The binder covers a surface of tRNA (guanine-N(7)-)-methyltransferase from Planctomycetota that is built from helices and neighbouring loops. The helices carry many arginines, with aliphatic and aromatic side chains scattered among and around them. The binder is a helical miniprotein of 93 residues that faces this surface with its second, third and fifth helices.

Target sequence: MVQPGKIEREFGVPFPGRVLAPERWTNTALKNLPQDRPLDWQAVFGRRAPVVLELGCGNGRFLIGSALQRPDYDHVGIDALPIVVRYAVKRANERGLKNVRFAVAEALQFLQRLVPPHSVREVHLYHPQPYDDPAEAHRRLVTPRFLALVHRALEPGGLFVVQTDNKEYWRYMQRVIPALFEFQEHEGAWPDAPLGRTRREIIARRRGYRIFRGTGTPRTDHSDEAIEQLLERLPAPAFRTRGKPTGRR

Starting binder: MLTEEELEEKIEKVKKILSPKLFEGLYPMMEDEEGVDEVINMLGQDFIQLALTTYGMEREETIKKVIDKFGIPEKKAKKMYEDQVEFKREYEQ

This is the structural model for those sequences.
Amino acid sequence: MVQPGKIEREFGVPFPGRVLAPERWTNTALKNLPQDRPLDWQAVFGRRAPVVLELGCGNGRFLIGSALQRPDYDHVGIDALPIVVRYAVKRANERGLKNVRFAVAEALQFLQRLVPPHSVREVHLYHPQPYDDPAEAHRRLVTPRFLALVHRALEPGGLFVVQTDNKEYWRYMQRVIPALFEFQEHEGAWPDAPLGRTRREIIARRRGYRIFRGTGTPRTDHSDEAIEQLLERLPAPAFRTRGKPTGRR
Amino acid sequence: MLTEEELEEKIEKVKKILSPKLFEGLYPMMEDEEGVDEVINMLGQDFIQLALTTYGMEREETIKKVIDKFGIPEKKAKKMYEDQVEFKREYEQ
């Protein structure tokens, strides 16, 4: 009988899957991104399957969990920090996963240059940095331009998932996301991970933070020209916030 | 659980071994002691990978540096090293 792999834990919550013996490890690093054309998902994964994209993959908890639960989906996670990506790669490799890849990339450039239009079934954004310092507000990822790029990335009927524990960022999201998406608030924890999809969510739940969740499908009633006009009219994320995540609420 | 003051002291130790840009990027992960420890593990893993791929460091020297620089216990540092040797093989395939 083959011994089952070991289960790791974060804050007492099991990390998805089991750490397998080294001879079963895979390679989930996506390196040498093309400079002059988008990725070809079928070439990357060796099959045609729905693609799940996470922007800001952290330690890989969500995407690894999704890849284990949905073996017929392919998964791509990005993060701007190489050290973060390498950590997620190790955890996915240890689980023998073949349907996930992690890449070092900035979200806007990845969406713009590397994601083929209308090629992704799901785009996930968990806990984007709110940047409490007003001098850093320009660094907030969720902007009208970002939303247009997510809209372009998603196939018809695809899903944009967003989550935050910052109330002011959530209000901004509720204001701007509906311009491009049929957007709804999601009540309560996600069914696949009642204790938290991400490390940040687990911490937020333990701290008693309110967690705001939403899903949207891309609106199909906008021409490219209408989208450009919307971008000019939608506000930048200039809100002020005191809900700074400092390890306490 | 650490007090807020104790946590800040632990974070300051990590800050001293990181560039400002890297610290800024990793700071959100350091919301509690487990988060700081995870960041320390990431740093140890990354150092071992560089030692294997770039610096050409010997096993014992690499493990000693992981212990000394990051405060990672010897048994764990050895395991991390052996894991990274296996990842290097898989990564190069």

All structures here, and all verdicts on whether a mutation strengthens, weakens or preserves binding, are computed rather than measured. Each variant is compared with the reference, the best design up to that point.

## Variant 1: L22K

Leu22, in the binder's second helix, rests against the target's Leu81. Predicted binding with L22K worsens sharply, and the starting design remains the reference. The variant cannot be placed reliably on the target, so its contacts are unknown. A charged lysine is probably a poor partner for a nonpolar leucine.

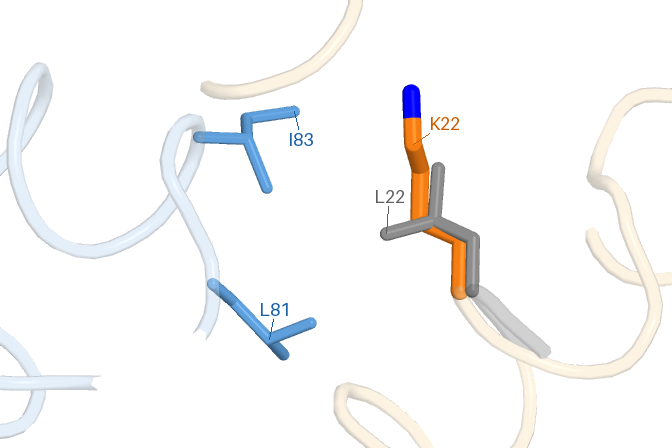
L22K beside target Leu81 and Ile83, with the old side chain in gray, the new one in orange and target residues in blue. Throughout, dashed lines are the polar contacts of just the one model drawn; the text follows the consensus of the predictions, so the two can differ.

## Variant 2: D83L

Asp83, in the binder's fifth helix, touches the target's Trp25 and forms a salt bridge with its Lys90, while lying near the like-charged Glu94. The computed outcome of D83L is a loss of binding, so aspartate stays. Leucine exchanges these partners for the target's Val2. Removing the repulsion apparently does not repay the lost salt bridge and packing.

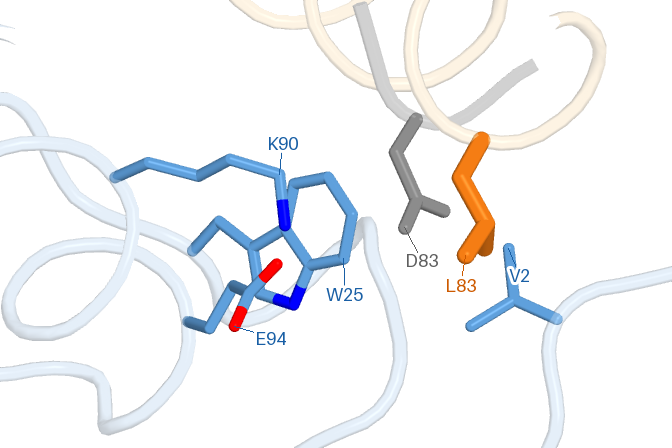
D83L with target Val2, Trp25, Lys90 and Glu94.

## Variant 3: Y91W

Near the binder's C-terminus, Tyr91 lies against target Ala29 and Lys31, hydrogen bonding to the latter. The Y91W variant is predicted to bind about equally and is not kept. Tryptophan retains both neighbours and adds target Val89, but lacks the hydrogen bond. The gain and loss may cancel.

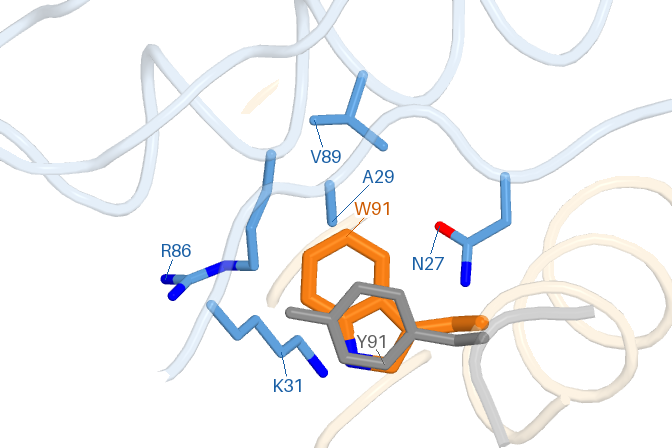
Y91W with target Ala29, Lys31 and Val89.

## Variant 4: G35W

Gly35, in the binder's third helix, only grazes the target's Arg199. Modelled binding with G35W falls steeply, so glycine stays. No dependable arrangement of the complex emerges. There is probably no room for an indole ring beside Arg199, which forms salt bridges with binder Asp32 and Glu38 in the reference.

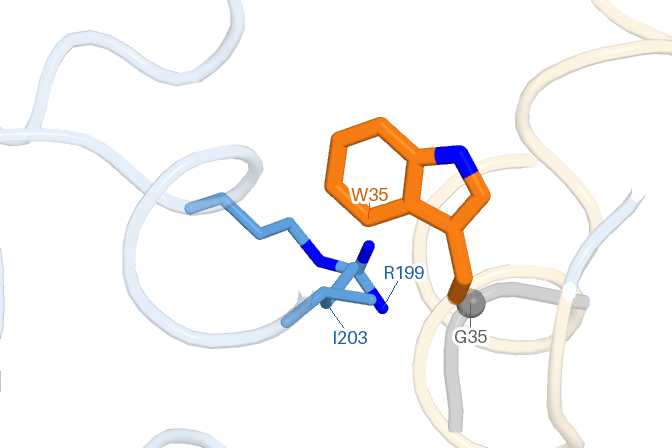
G35W laid onto the earlier design's pose, near target Arg199 and Ile203.

## Variant 5: E90L

Glu90, in the binder's fifth helix, makes a backbone hydrogen bond to the target's Asn27. The predicted outcome of E90L is a large gain in binding, and this variant becomes the reference. Leucine settles against the target's Trp25, while a few contacts elsewhere lapse, including the backbone hydrogen bond from binder Met29 to target Arg199. The likely benefit is that leucine covers an aromatic surface without the cost of drawing a carboxylate out of water.

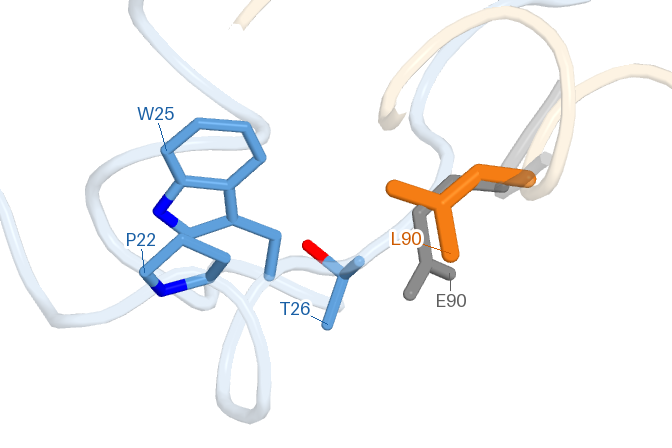
E90L with target Pro22, Trp25 and Thr26.

## Variant 6: Y91I

In the new reference, binder Tyr91 touches target Asn27 and Val89. The Y91I variant is expected to bind about as well, and tyrosine stays. Isoleucine keeps only the Asn27 contact, which suggests that this position does not need an aromatic ring.

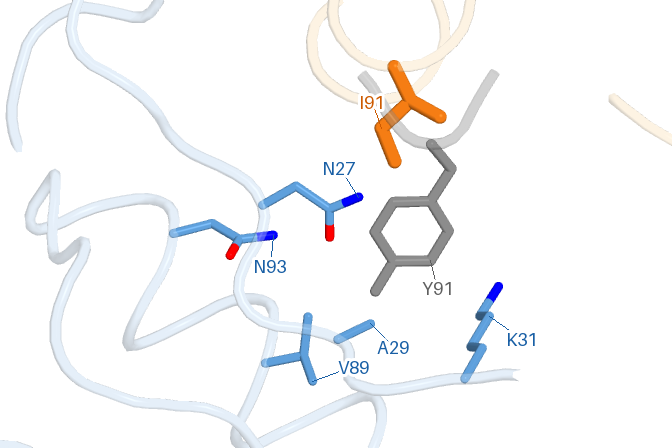
Y91I with target Asn27, Lys31 and Val89.

## Variant 7: G25W

Gly25, in the binder's second helix, makes marginal contact with the target's Leu81. Computed binding with G25W worsens greatly, and the mutation is dropped. Tryptophan does lie against Leu81, so the contacts alone do not explain the loss. Its bulk may disturb how the helix sits on the target.

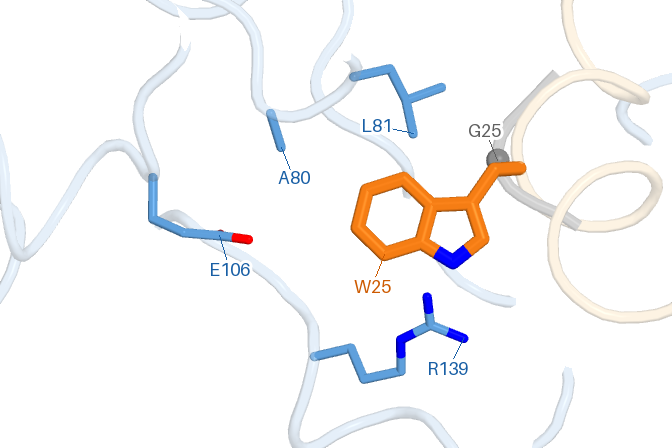
G25W with target Ala80, Leu81, Glu106 and Arg139.

## Variant 8: E86V

Binder Glu86, one helical turn from Leu90, rests on the target's Pro22 and Trp25. The modelled outcome of E86V is a gain in binding, and it joins E90L in the reference. Valine touches the same residues, and binder Met29 recovers its backbone hydrogen bond to target Arg199. The proline and tryptophan rings probably prefer a hydrocarbon neighbour to a charged one: the partners are unchanged, but the chemical match differs.

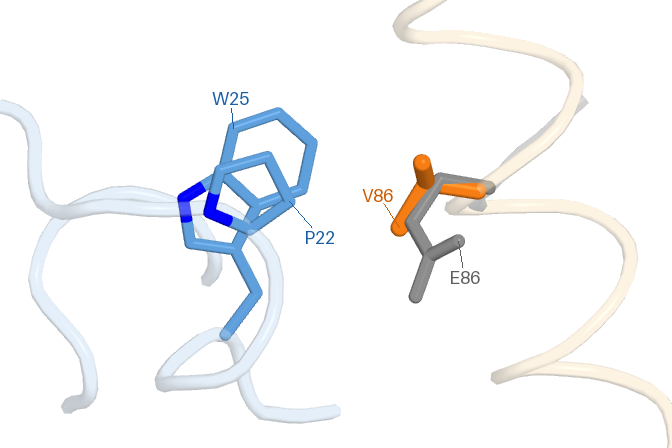
E86V with target Pro22 and Trp25.

## Variant 9: Q49F

Gln49, in the binder's third helix, scarcely reaches the target's Arg86. The Q49F variant is predicted to bind better and becomes the reference. Phenylalanine lies against Arg86, plausibly helping because arginine's flat guanidinium group and aliphatic stem both pair well with aromatic rings. Contacts also shift elsewhere, including a new hydrogen bond from binder Glu38 to target Tyr87, so the effect may not be wholly local.

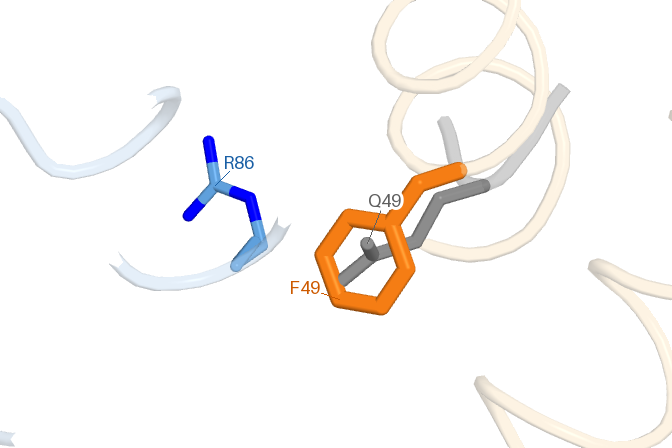
Q49F with target Arg86.

## Variant 10: F49Y

This mutation adds a hydroxyl to binder Phe49, the ring beside target Arg86. Predicted binding with F49Y holds, and phenylalanine stays. Tyrosine meets the same arginine, suggesting that the ring supplies the benefit and the hydroxyl adds little.

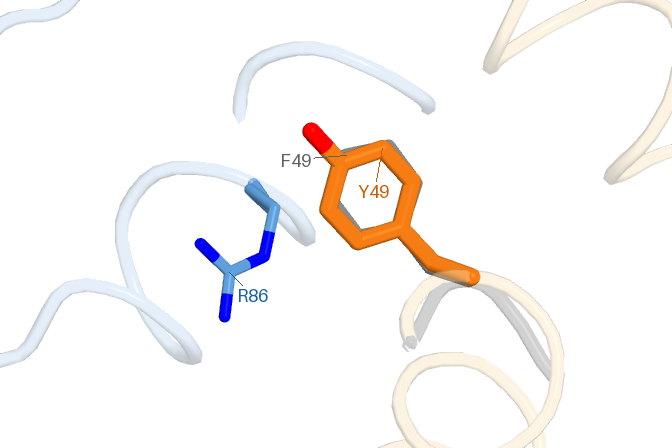
F49Y with target Arg86.

## Variant 11: M29L

Met29, in the binder's second helix, hydrogen bonds through its backbone to target Arg199. The computed outcome of M29L is no real change in binding, so the reference stands. Leucine preserves that bond and adds some packing against Arg199. A backbone interaction presumably depends little on which of these side chains is present.

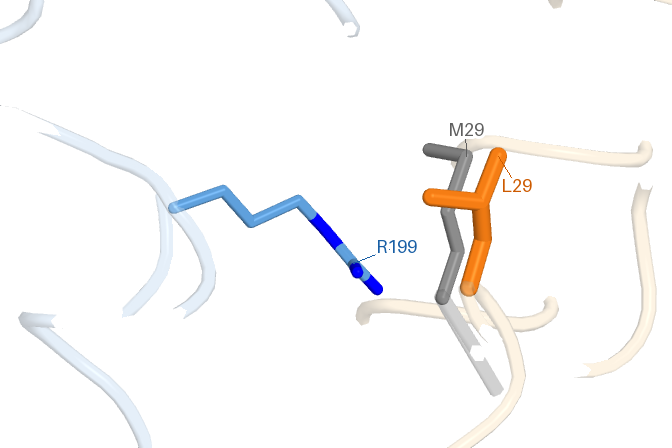
M29L with target Arg199.

## Variant 12: E92N

Glu92, at the end of the binder's fifth helix, just brushes the target's Lys31. The E92N variant is expected to bind about equally and is not carried forward. Asparagine is similarly peripheral. The glutamate's charge probably contributes little, despite the nearby lysine.

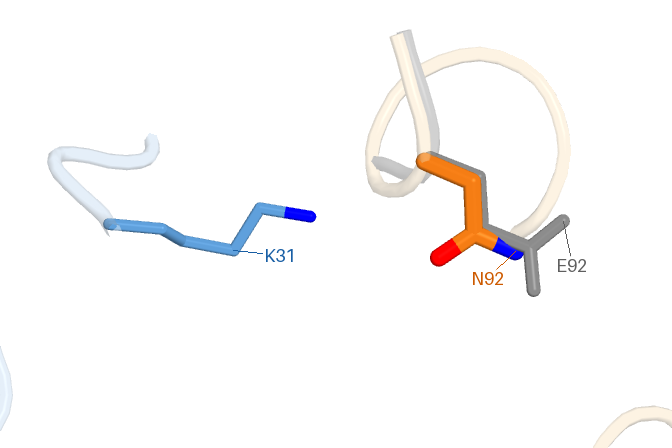
E92N with target Lys31.

## Variant 13: L22F

Binder Leu22 touches target Leu81 in the current reference, as it does at the start. Modelled binding with L22F worsens, so leucine stays. Phenylalanine still meets Leu81, while binder Gln84 loses contact with target Lys90. Taken with L22K, this suggests that the site selects for size and shape as well as nonpolar character.

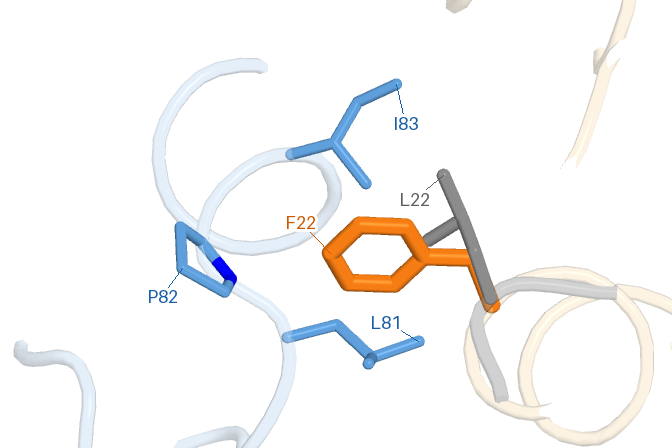
L22F with target Leu81, Pro82 and Ile83.

## Variant 14: L50N

Leu50, in the binder's third helix, has no persistent partner on the target. The predicted outcome of L50N is essentially unchanged binding, and leucine is retained. Asparagine finds no partner either, which probably explains why a polar side chain is tolerated.

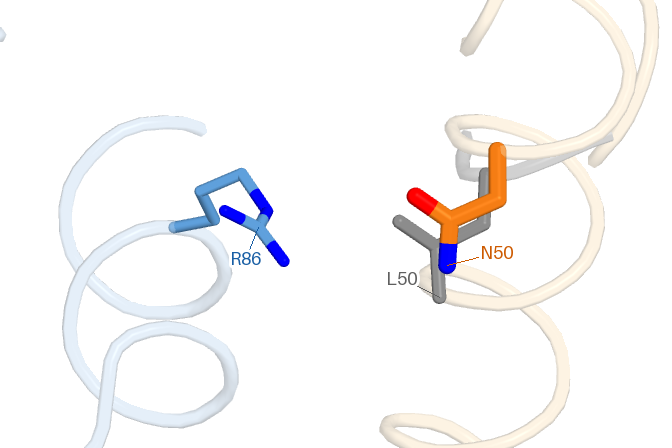
L50N with target Arg86.

## Variant 15: F87M

Phe87, in the binder's fifth helix, sits against target Arg86, Val89 and Lys90. The F87M variant is computed to bind about as well, leaving the reference unchanged. Methionine keeps Val89 and Lys90 and trades Arg86 for the target's Asn93. A flexible nonpolar chain seems able to cover this patch much as the ring does.

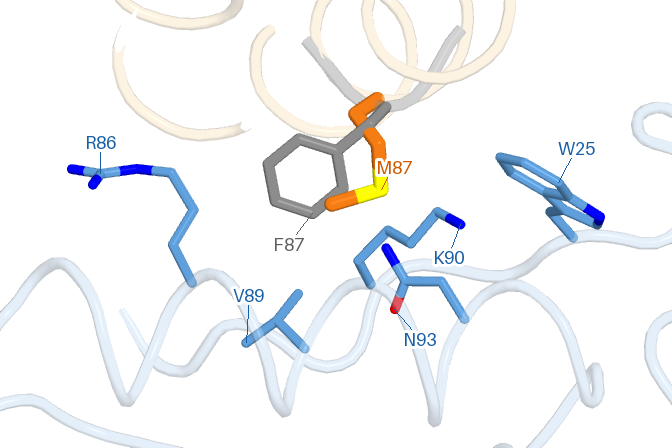
F87M with target Arg86, Val89, Lys90 and Asn93.

## Variant 16: L50Y

Here tyrosine replaces binder Leu50, which makes no lasting target contact. Predicted binding with L50Y holds, and the mutation is not adopted. Tyrosine reaches target Arg86, lying against it and forming a hydrogen bond, while binder Leu22 loses touch with target Leu81. These changes may offset each other, or Arg86, already engaged by binder Asp46 and Phe49, may have little more to offer.

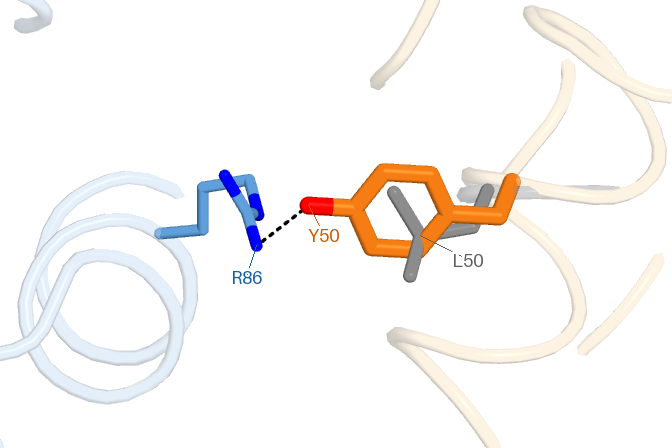
L50Y with target Arg86.

## What the target wants

The best design carries E90L, E86V and Q49F. It is predicted to bind far better than the start, with a confidently modelled interface.

Final binder: MLTEEELEEKIEKVKKILSPKLFEGLYPMMEDEEGVDEVINMLGQDFIFLALTTYGMEREETIKKVIDKFGIPEKKAKKMYEDQVVFKRLYEQ

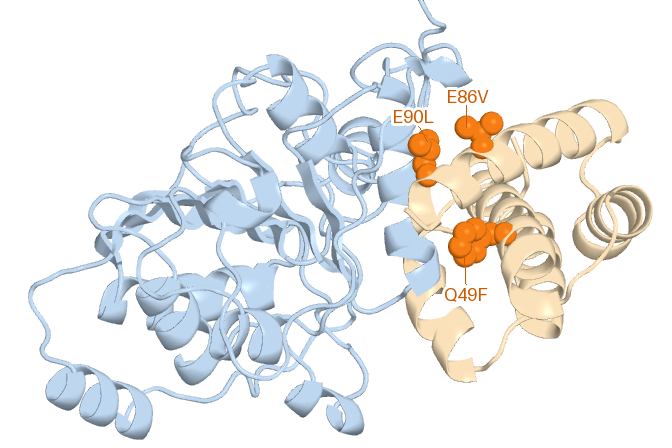
The final complex, with the target in pale blue, the binder in pale orange and the side chains that differ from the start as orange spheres.

The predictions favor aliphatic side chains at binder positions 86 and 90, over the target's Pro22 and Trp25, with leucine at 90 giving the largest gain. They favor an aromatic ring at 49 against target Arg86, and leucine at 22 against target Leu81. Either phenylalanine or methionine serves at 87.

Around these contacts, the modelled binder pairs acids with target arginines: Glu24 with Arg139, Glu31 with Arg200 and Arg207, Glu38 with Arg91 and Arg199, and Asp46 with Arg86. No variant tests these pairs, so their individual worth is unknown. Binder positions 29, 50, 91 and 92 accept the substitutions tried without predicted gain.

The predictions disfavor lysine or phenylalanine at 22, and leucine in place of Asp83 near the target's Lys90, so not every acid is worth trading for a hydrocarbon. They also argue strongly against tryptophan at binder Gly25 and Gly35, where the safest choice is to stay small.